The starting design is a 64-residue minibinder whose two helices lie against a rhodanese domain-containing protein from Streptomyces.

Target sequence: MWRRGAGPPDDDWMGKRETPEEAVRRLGREAFGFLREAGFAGPHDIDGGFEYAGQGLRITIYYYFWKKEAEVVADVRVLDDSGLKVYAGIAQLYAECGFGAVNHLPGSADSARLADLRVRAFAAALGALLPFLLAPDRTALVRRASARP

Starting design: MTPEEKERTVSAAEDLAENVADLLIVLGAKMAETSDPAEAEAITRSAIKKVGHLLHHFKNDVRQ

Structure prediction before any mutation:
């Protein structure tokens, strides 16, 4: 017999605690639906999260554990003139376009709540970036952003 | 390995190699500009993290 209610998810003993990866996948439909309206296909499952594809771009958001730190990774890939994919982080692109820093909490994304907040911040940033990413010079933009810290 | 799987793997490996080469050029330039050990560590950690992201893309591209 399982009891409920002792920990941070207060919503039930039905015992479900959403993992950070589960939160990322859920938000692929909830927060990134505007990409479908812009002609992208997705969300498609990838390791750790989801991807949208369209217009020569791939937009990828995933939960990733690297060097004892959990993070939400959000990047954009574009096919360059040689047929090779060039990529930059959404945060790098946001800064390169003059919008400043993507607003999310620093540190490890160790919970579904922190992952949720980070994914939503990336969705908002991507919304602002989309006109630049659909512009004819987006490959140069991605290359410049990729060089940022 | 099917011909399709082989083509995907070769393409993904070419992407990884080109992006790693670009990353190393940027890293070298940034390291040449810094004398601050804390900045050098931050630049290095950023590059290592980007290698992880590149590997993630490689794995997903191969798995198609």

Helix 1 runs past the target's Leu84, Lys85 and Tyr87 and reaches Ala147, near the end of the target chain. Helix 2 crosses strands bearing the target's Tyr62, Tyr64, Trp66, Asp75 and Arg77, and meets a loop at its Asp47. All structures and outcomes here come from computation, with nothing measured at the bench. Each round makes one replacement in the incumbent, the best design so far.

## Round 1: E14L

What happens to binding with E14L? It is predicted to stay put. Glutamate and leucine alike only graze the target's Leu84 from helix 1, so the incumbent stands.

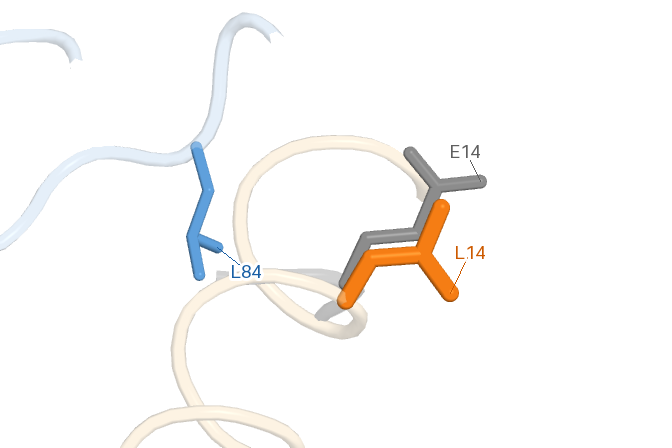
E14L beside target Leu84, with the old side chain gray, the new one orange and target residues blue. Each close-up shows one of several predicted models, with close polar atoms joined by dashes; the text goes by what most predictions agree on, which may be fewer bonds.

## Round 2: S46W

Tighter or looser binding after S46W? Tighter, by prediction. Serine on helix 2 hardly reaches the target's Pro149, whereas tryptophan rests against both Arg148 and Pro149. The binder's Lys30 also settles against that proline. Covering the target's tail with a broad ring seems to outweigh the loss of some contacts with its Asp47, including a salt bridge from binder Arg63. S46W is carried forward.

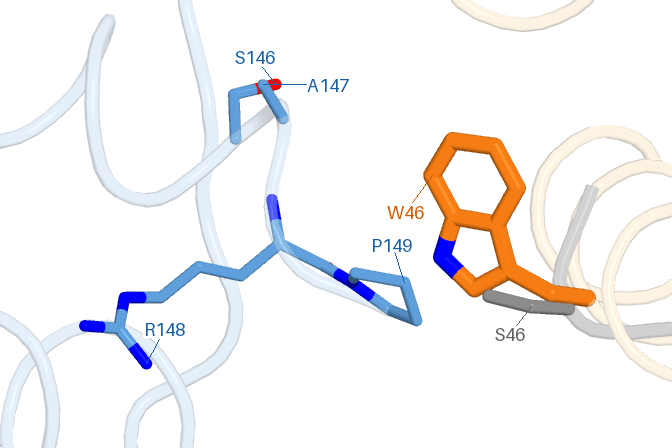
S46W with target Ser146, Ala147, Arg148 and Pro149.

## Round 3: K30Y

Would dropping K30Y from the panel mean missing a better binder? No, modelled binding is about the same. Tyrosine does what lysine does from helix 1, hydrogen bonding to the backbone of target Ala147 and leaning on Pro149. Lysine stays.

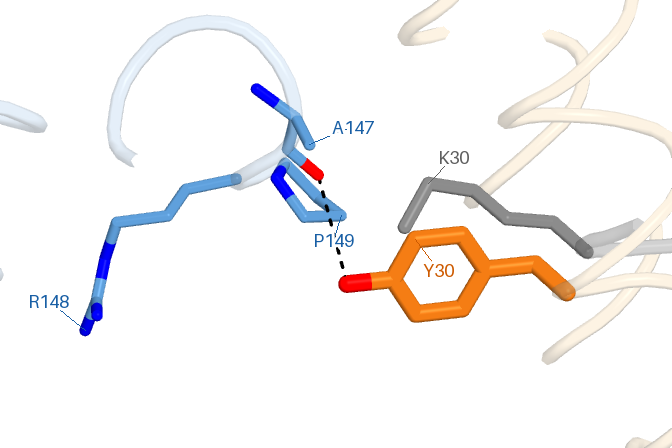
K30Y with target Ala147, Arg148 and Pro149.

## Round 4: I48V

Would the I48V variant outcompete the incumbent? Plausibly not; the predictions look evenly matched. Valine is one carbon smaller but still meets the target's Trp66 from helix 2, suggesting that the extra carbon adds little. Isoleucine remains.

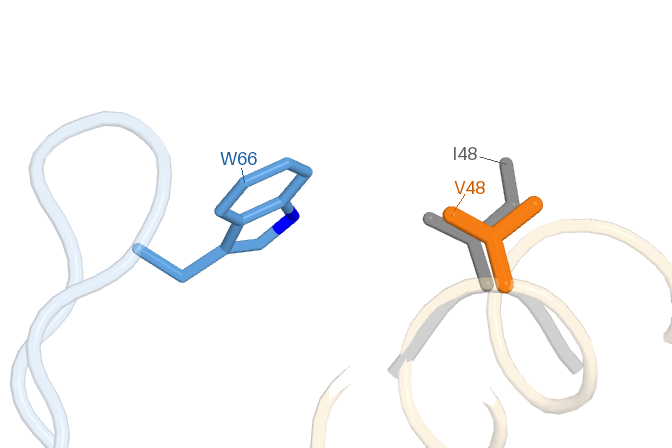
I48V beside target Trp66.

## Round 5: W46Y

Does W46Y bind more tightly than the incumbent? No, it is expected to bind less tightly. Tyrosine keeps contact with the target's Pro149 and adds a hydrogen bond to Gln92, but gives up Arg148. The binder's Asn19 also loses its bond to the backbone of target Lys85. The smaller ring probably covers the tail less well, and tryptophan stays.

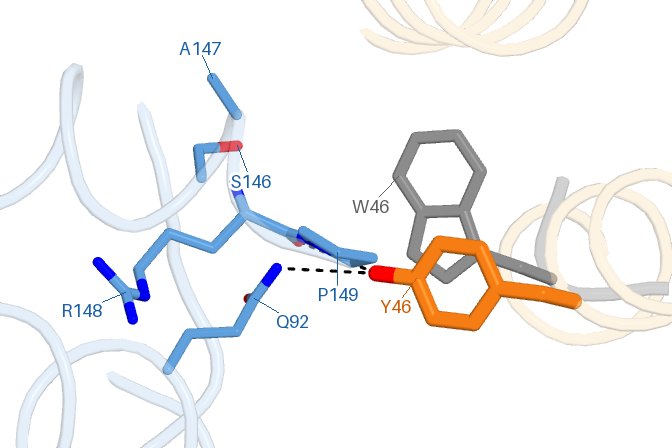
W46Y with target Gln92 and Ser146 through Pro149.

## Round 6: Q64Y

What does Q64Y do to binding? Computed binding hardly moves. The binder's terminal glutamine only brushes target Glu51 and Arg58, while tyrosine lies against target Ile46 and hydrogen bonds to Asp47. Binder Arg63 regains its salt bridge too. The contacts do not explain why this brings no gain, and the incumbent holds.

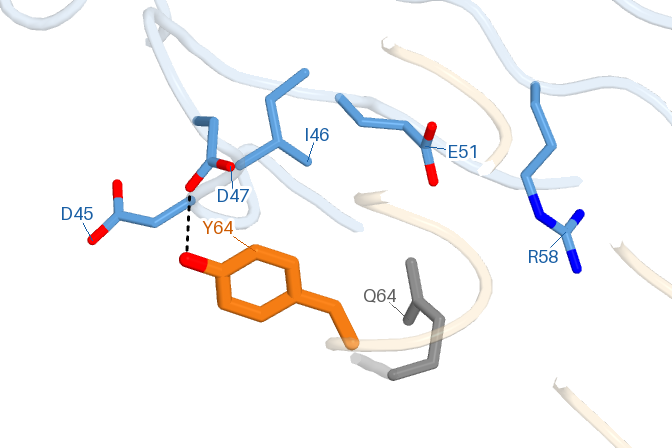
Q64Y with target Asp45, Ile46, Asp47, Glu51 and Arg58.

## Round 7: K49W

Is binding tighter or looser after K49W? Looser, as modelled. Lysine on helix 2 forms a salt bridge with the target's Glu69, which tryptophan trades for contact with its Tyr64, Trp66 and Glu71. Farther along, binder His57 and Asp61 leave target Arg77 for other partners. The added bulk apparently cannot repay these losses, so lysine is kept.

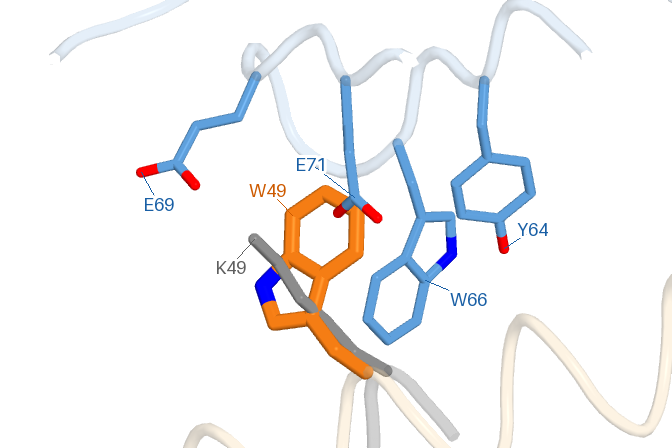
K49W with target Tyr64, Trp66, Glu69 and Glu71.

## Round 8: N19G

Suppose we leave out N19G: do we miss a better binder? No, predicted binding declines. Asparagine on helix 1 hydrogen bonds to the backbone of target Lys85, while glycine makes no lasting contact. Binder Glu18 and Lys30 also come away from target Leu84 and Pro149, respectively. Asparagine may hold this helix in position, and it stays.

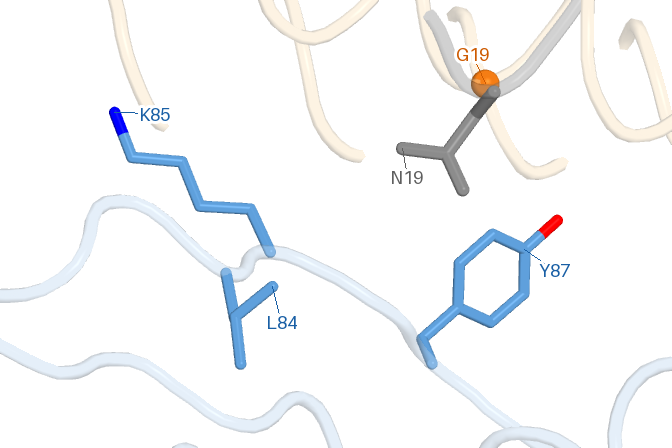
N19G with target Leu84, Lys85 and Tyr87.

## Round 9: N19E

Would N19E beat the incumbent to the target? No, it is predicted to lose by a wide margin. Glutamate touches target Tyr87 but forfeits the same contacts as glycine. Unlike asparagine's amide, its carboxylate cannot donate a hydrogen bond, and a charge beside the target's backbone may cost more still. The incumbent stands.

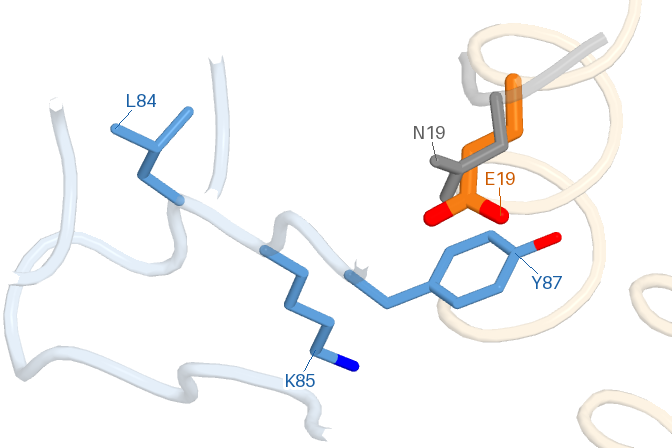
N19E with target Leu84, Lys85 and Tyr87.

## Round 10: K50R

Does K50R hold the target more tightly than the incumbent does? No, about as tightly, by computation. Lysine on helix 2 already lies along target Tyr87 and bonds to the backbone of Ser146. Arginine preserves this and adds hydrogen bonds to both residues, to no evident benefit. Either long, positive side chain seems to serve, and lysine remains.

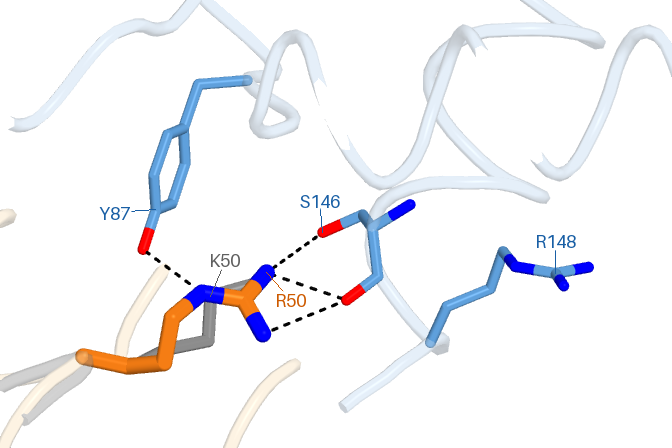
K50R with target Tyr87, Ser146 and Arg148.

## Round 11: W46L

What becomes of binding with W46L? It is expected to go down. Leucine reaches the target's Pro149 but misses Arg148, and binder Val26 and Lys30 lose their hold on the same tail. Together with the tyrosine result, this suggests that tryptophan's breadth matters beyond simple hydrophobicity. Tryptophan is retained.

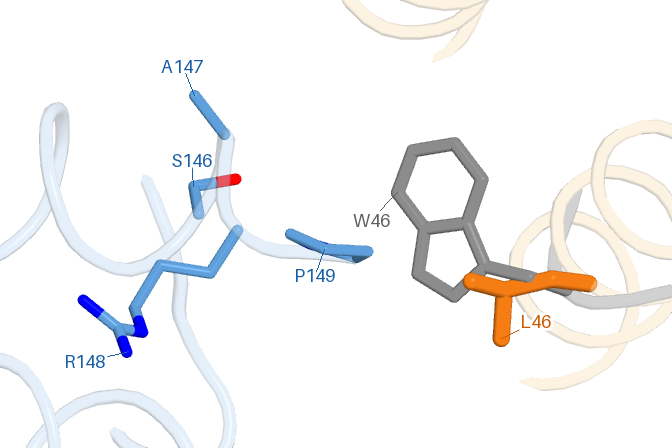
W46L with target Ser146, Ala147, Arg148 and Pro149.

## Round 12: L54K

Tighter or looser with L54K? The prediction is looser. Like leucine, lysine sits against target Tyr87 from helix 2, and it even adds a hydrogen bond there, though binder Lys30 slips off target Pro149. Fitting a long, charged side chain into close quarters may cost more than the bond returns. The replacement is set aside.

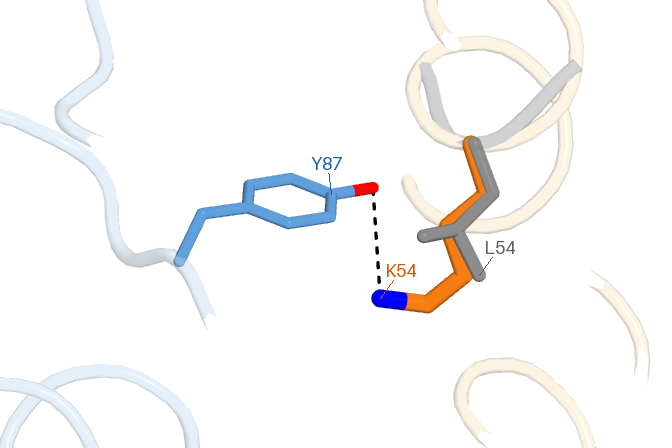
L54K beside target Tyr87.

## Round 13: H56L

Would skipping H56L cost us a better binder? No, computed binding falls. Both side chains meet the target's Tyr62 from helix 2, but only histidine can hydrogen bond to the backbone of its Asp47. That polar link to the loop is the likely difference, and histidine stays.

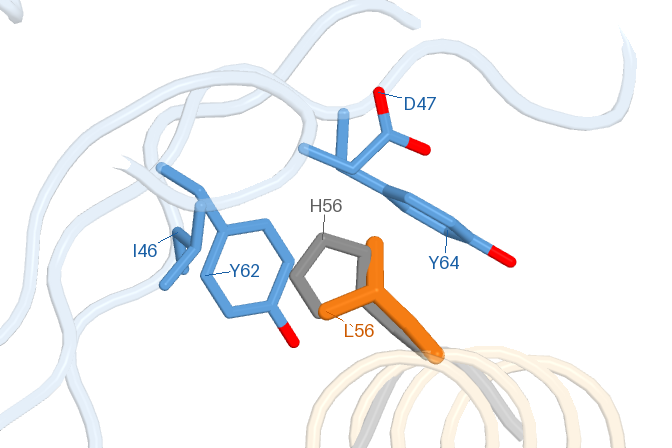
H56L with target Ile46, Asp47, Tyr62 and Tyr64.

## Round 14: I43L

Would the I43L variant outcompete the incumbent? Yes, the prediction suggests it would. Isoleucine on helix 2 has no stable contact with the target, and leucine just skims its Pro149. So light a touch hardly explains the gain, although leucine's greater preference for helices may help. I43L joins S46W in the incumbent.

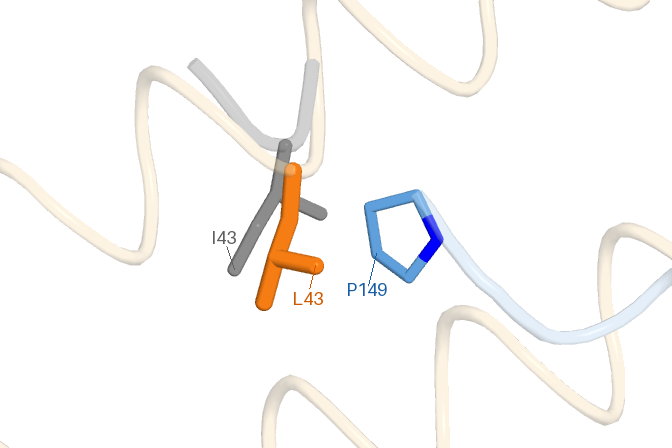
I43L beside target Pro149.

## Round 15: D15L

Does D15L bind more tightly than the incumbent? No, less tightly, as modelled. Aspartate on helix 1 forms a salt bridge with target Lys85, which leucine can only rest against. Binder Glu18 also leaves target Leu84, and binder Asn19 loses its bond to the target backbone. The damage probably extends along this stretch of helix, so aspartate remains.

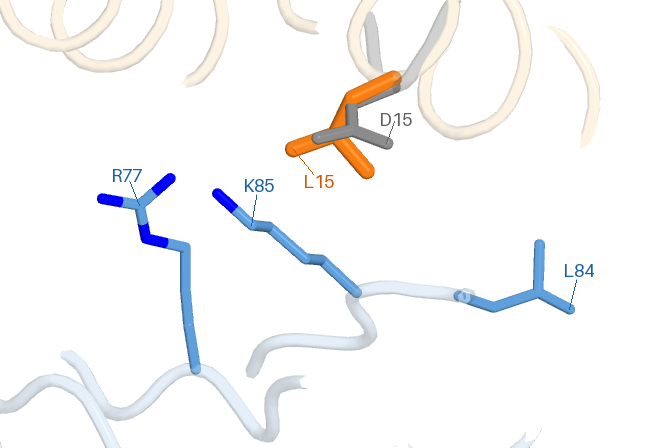
D15L with target Arg77, Leu84 and Lys85.

## Round 16: K30V

How does binding respond to K30V? It is predicted to go down. Valine retains contact with target Pro149 but loses the hydrogen bond to the backbone of Ala147. Since lysine and tyrosine both make that bond, the position seems to need reach and a donor. Lysine is kept.

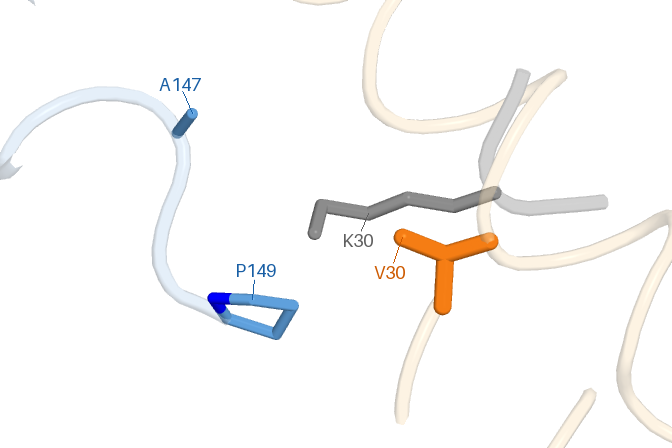
K30V with target Ala147 and Pro149.

## Round 17: L54G

Is binding tighter or looser after L54G? Tighter, by computation. Where leucine's side chain lies against target Tyr87, glycine offers a hydrogen bond from the binder's own backbone. Binder Lys50 gains a bond to that tyrosine's backbone and contact with target Ser146, and binder Leu43 settles onto target Pro149, though binder Asp15 loses its salt bridge. Glycine usually destabilizes a helix, but here it may allow a closer approach than leucine or lysine does. L54G is carried forward.

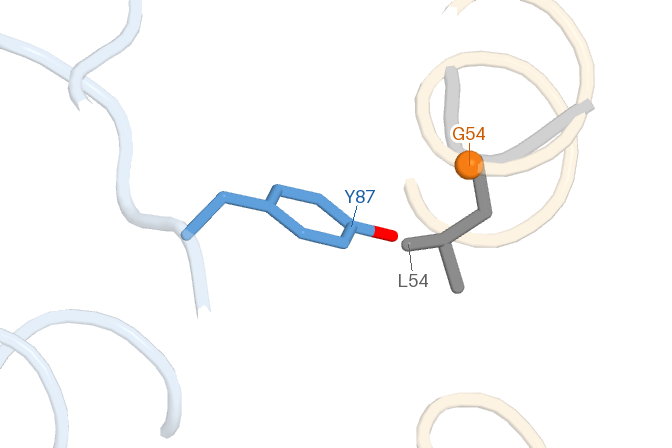
L54G beside target Tyr87.

## Round 18: H57V

If we drop H57V, do we miss a better binder? No, predicted binding falls sharply. Histidine on helix 2 nestles among the target's Thr60, Arg77 and Tyr87 and hydrogen bonds to its Asp75. Valine keeps only the Arg77 contact, and binder Leu43 and Lys50 lose contacts as well. A short, nonpolar branch apparently can neither fill this site nor satisfy the aspartate, so histidine stays.

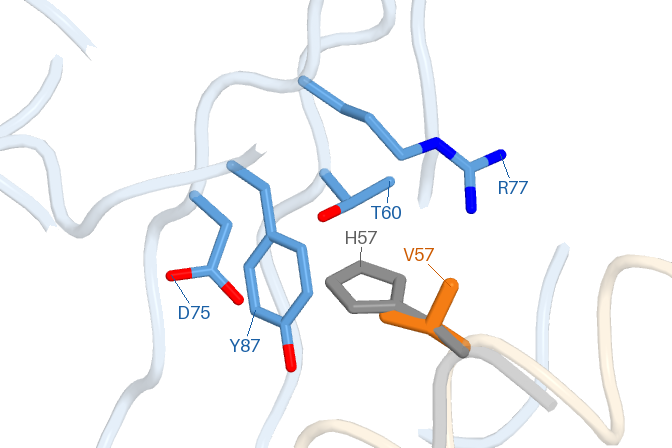
H57V with target Thr60, Asp75, Arg77 and Tyr87.

## What the target wants

The best design of the series carries S46W, I43L and L54G. It is predicted to bind far better than the start, with a confidently modelled interface.

Final design: MTPEEKERTVSAAEDLAENVADLLIVLGAKMAETSDPAEAEALTRWAIKKVGHGLHHFKNDVRQ

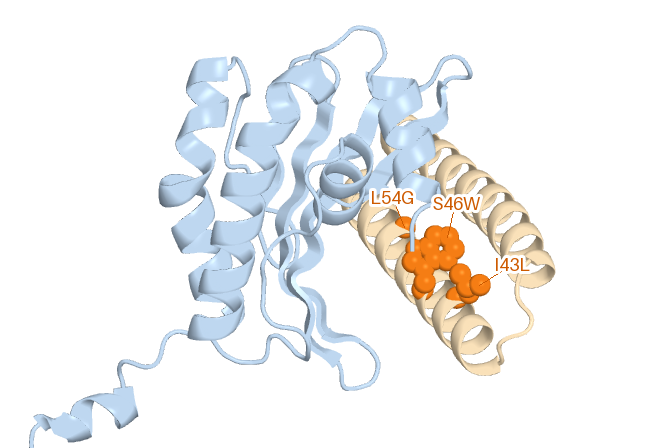
The whole final complex, with the target pale blue, the binder pale orange and the replacements S46W, I43L and L54G as orange spheres.

At the target's tail, the predictions favor a broad tryptophan at binder position 46, leucine over isoleucine at 43, and a long hydrogen bond donor at 30. Beside target Tyr87, they favor glycine at binder position 54 and accept lysine or arginine at 50.

Elsewhere they favor well-matched polar groups on the binder: Asn19 for the backbone of target Lys85, with Asp15 nearby, Lys49 for target Glu69, His56 for the backbone of target Asp47, and His57 for target Asp75. Binder positions 14, 48 and 64 tolerate the replacements tried.

The changes to avoid most, by prediction, are glutamate at binder position 19 and valine at 57. Smaller side chains at 46, lysine at 54, and trading the polar anchors for hydrophobic contact are also disfavored.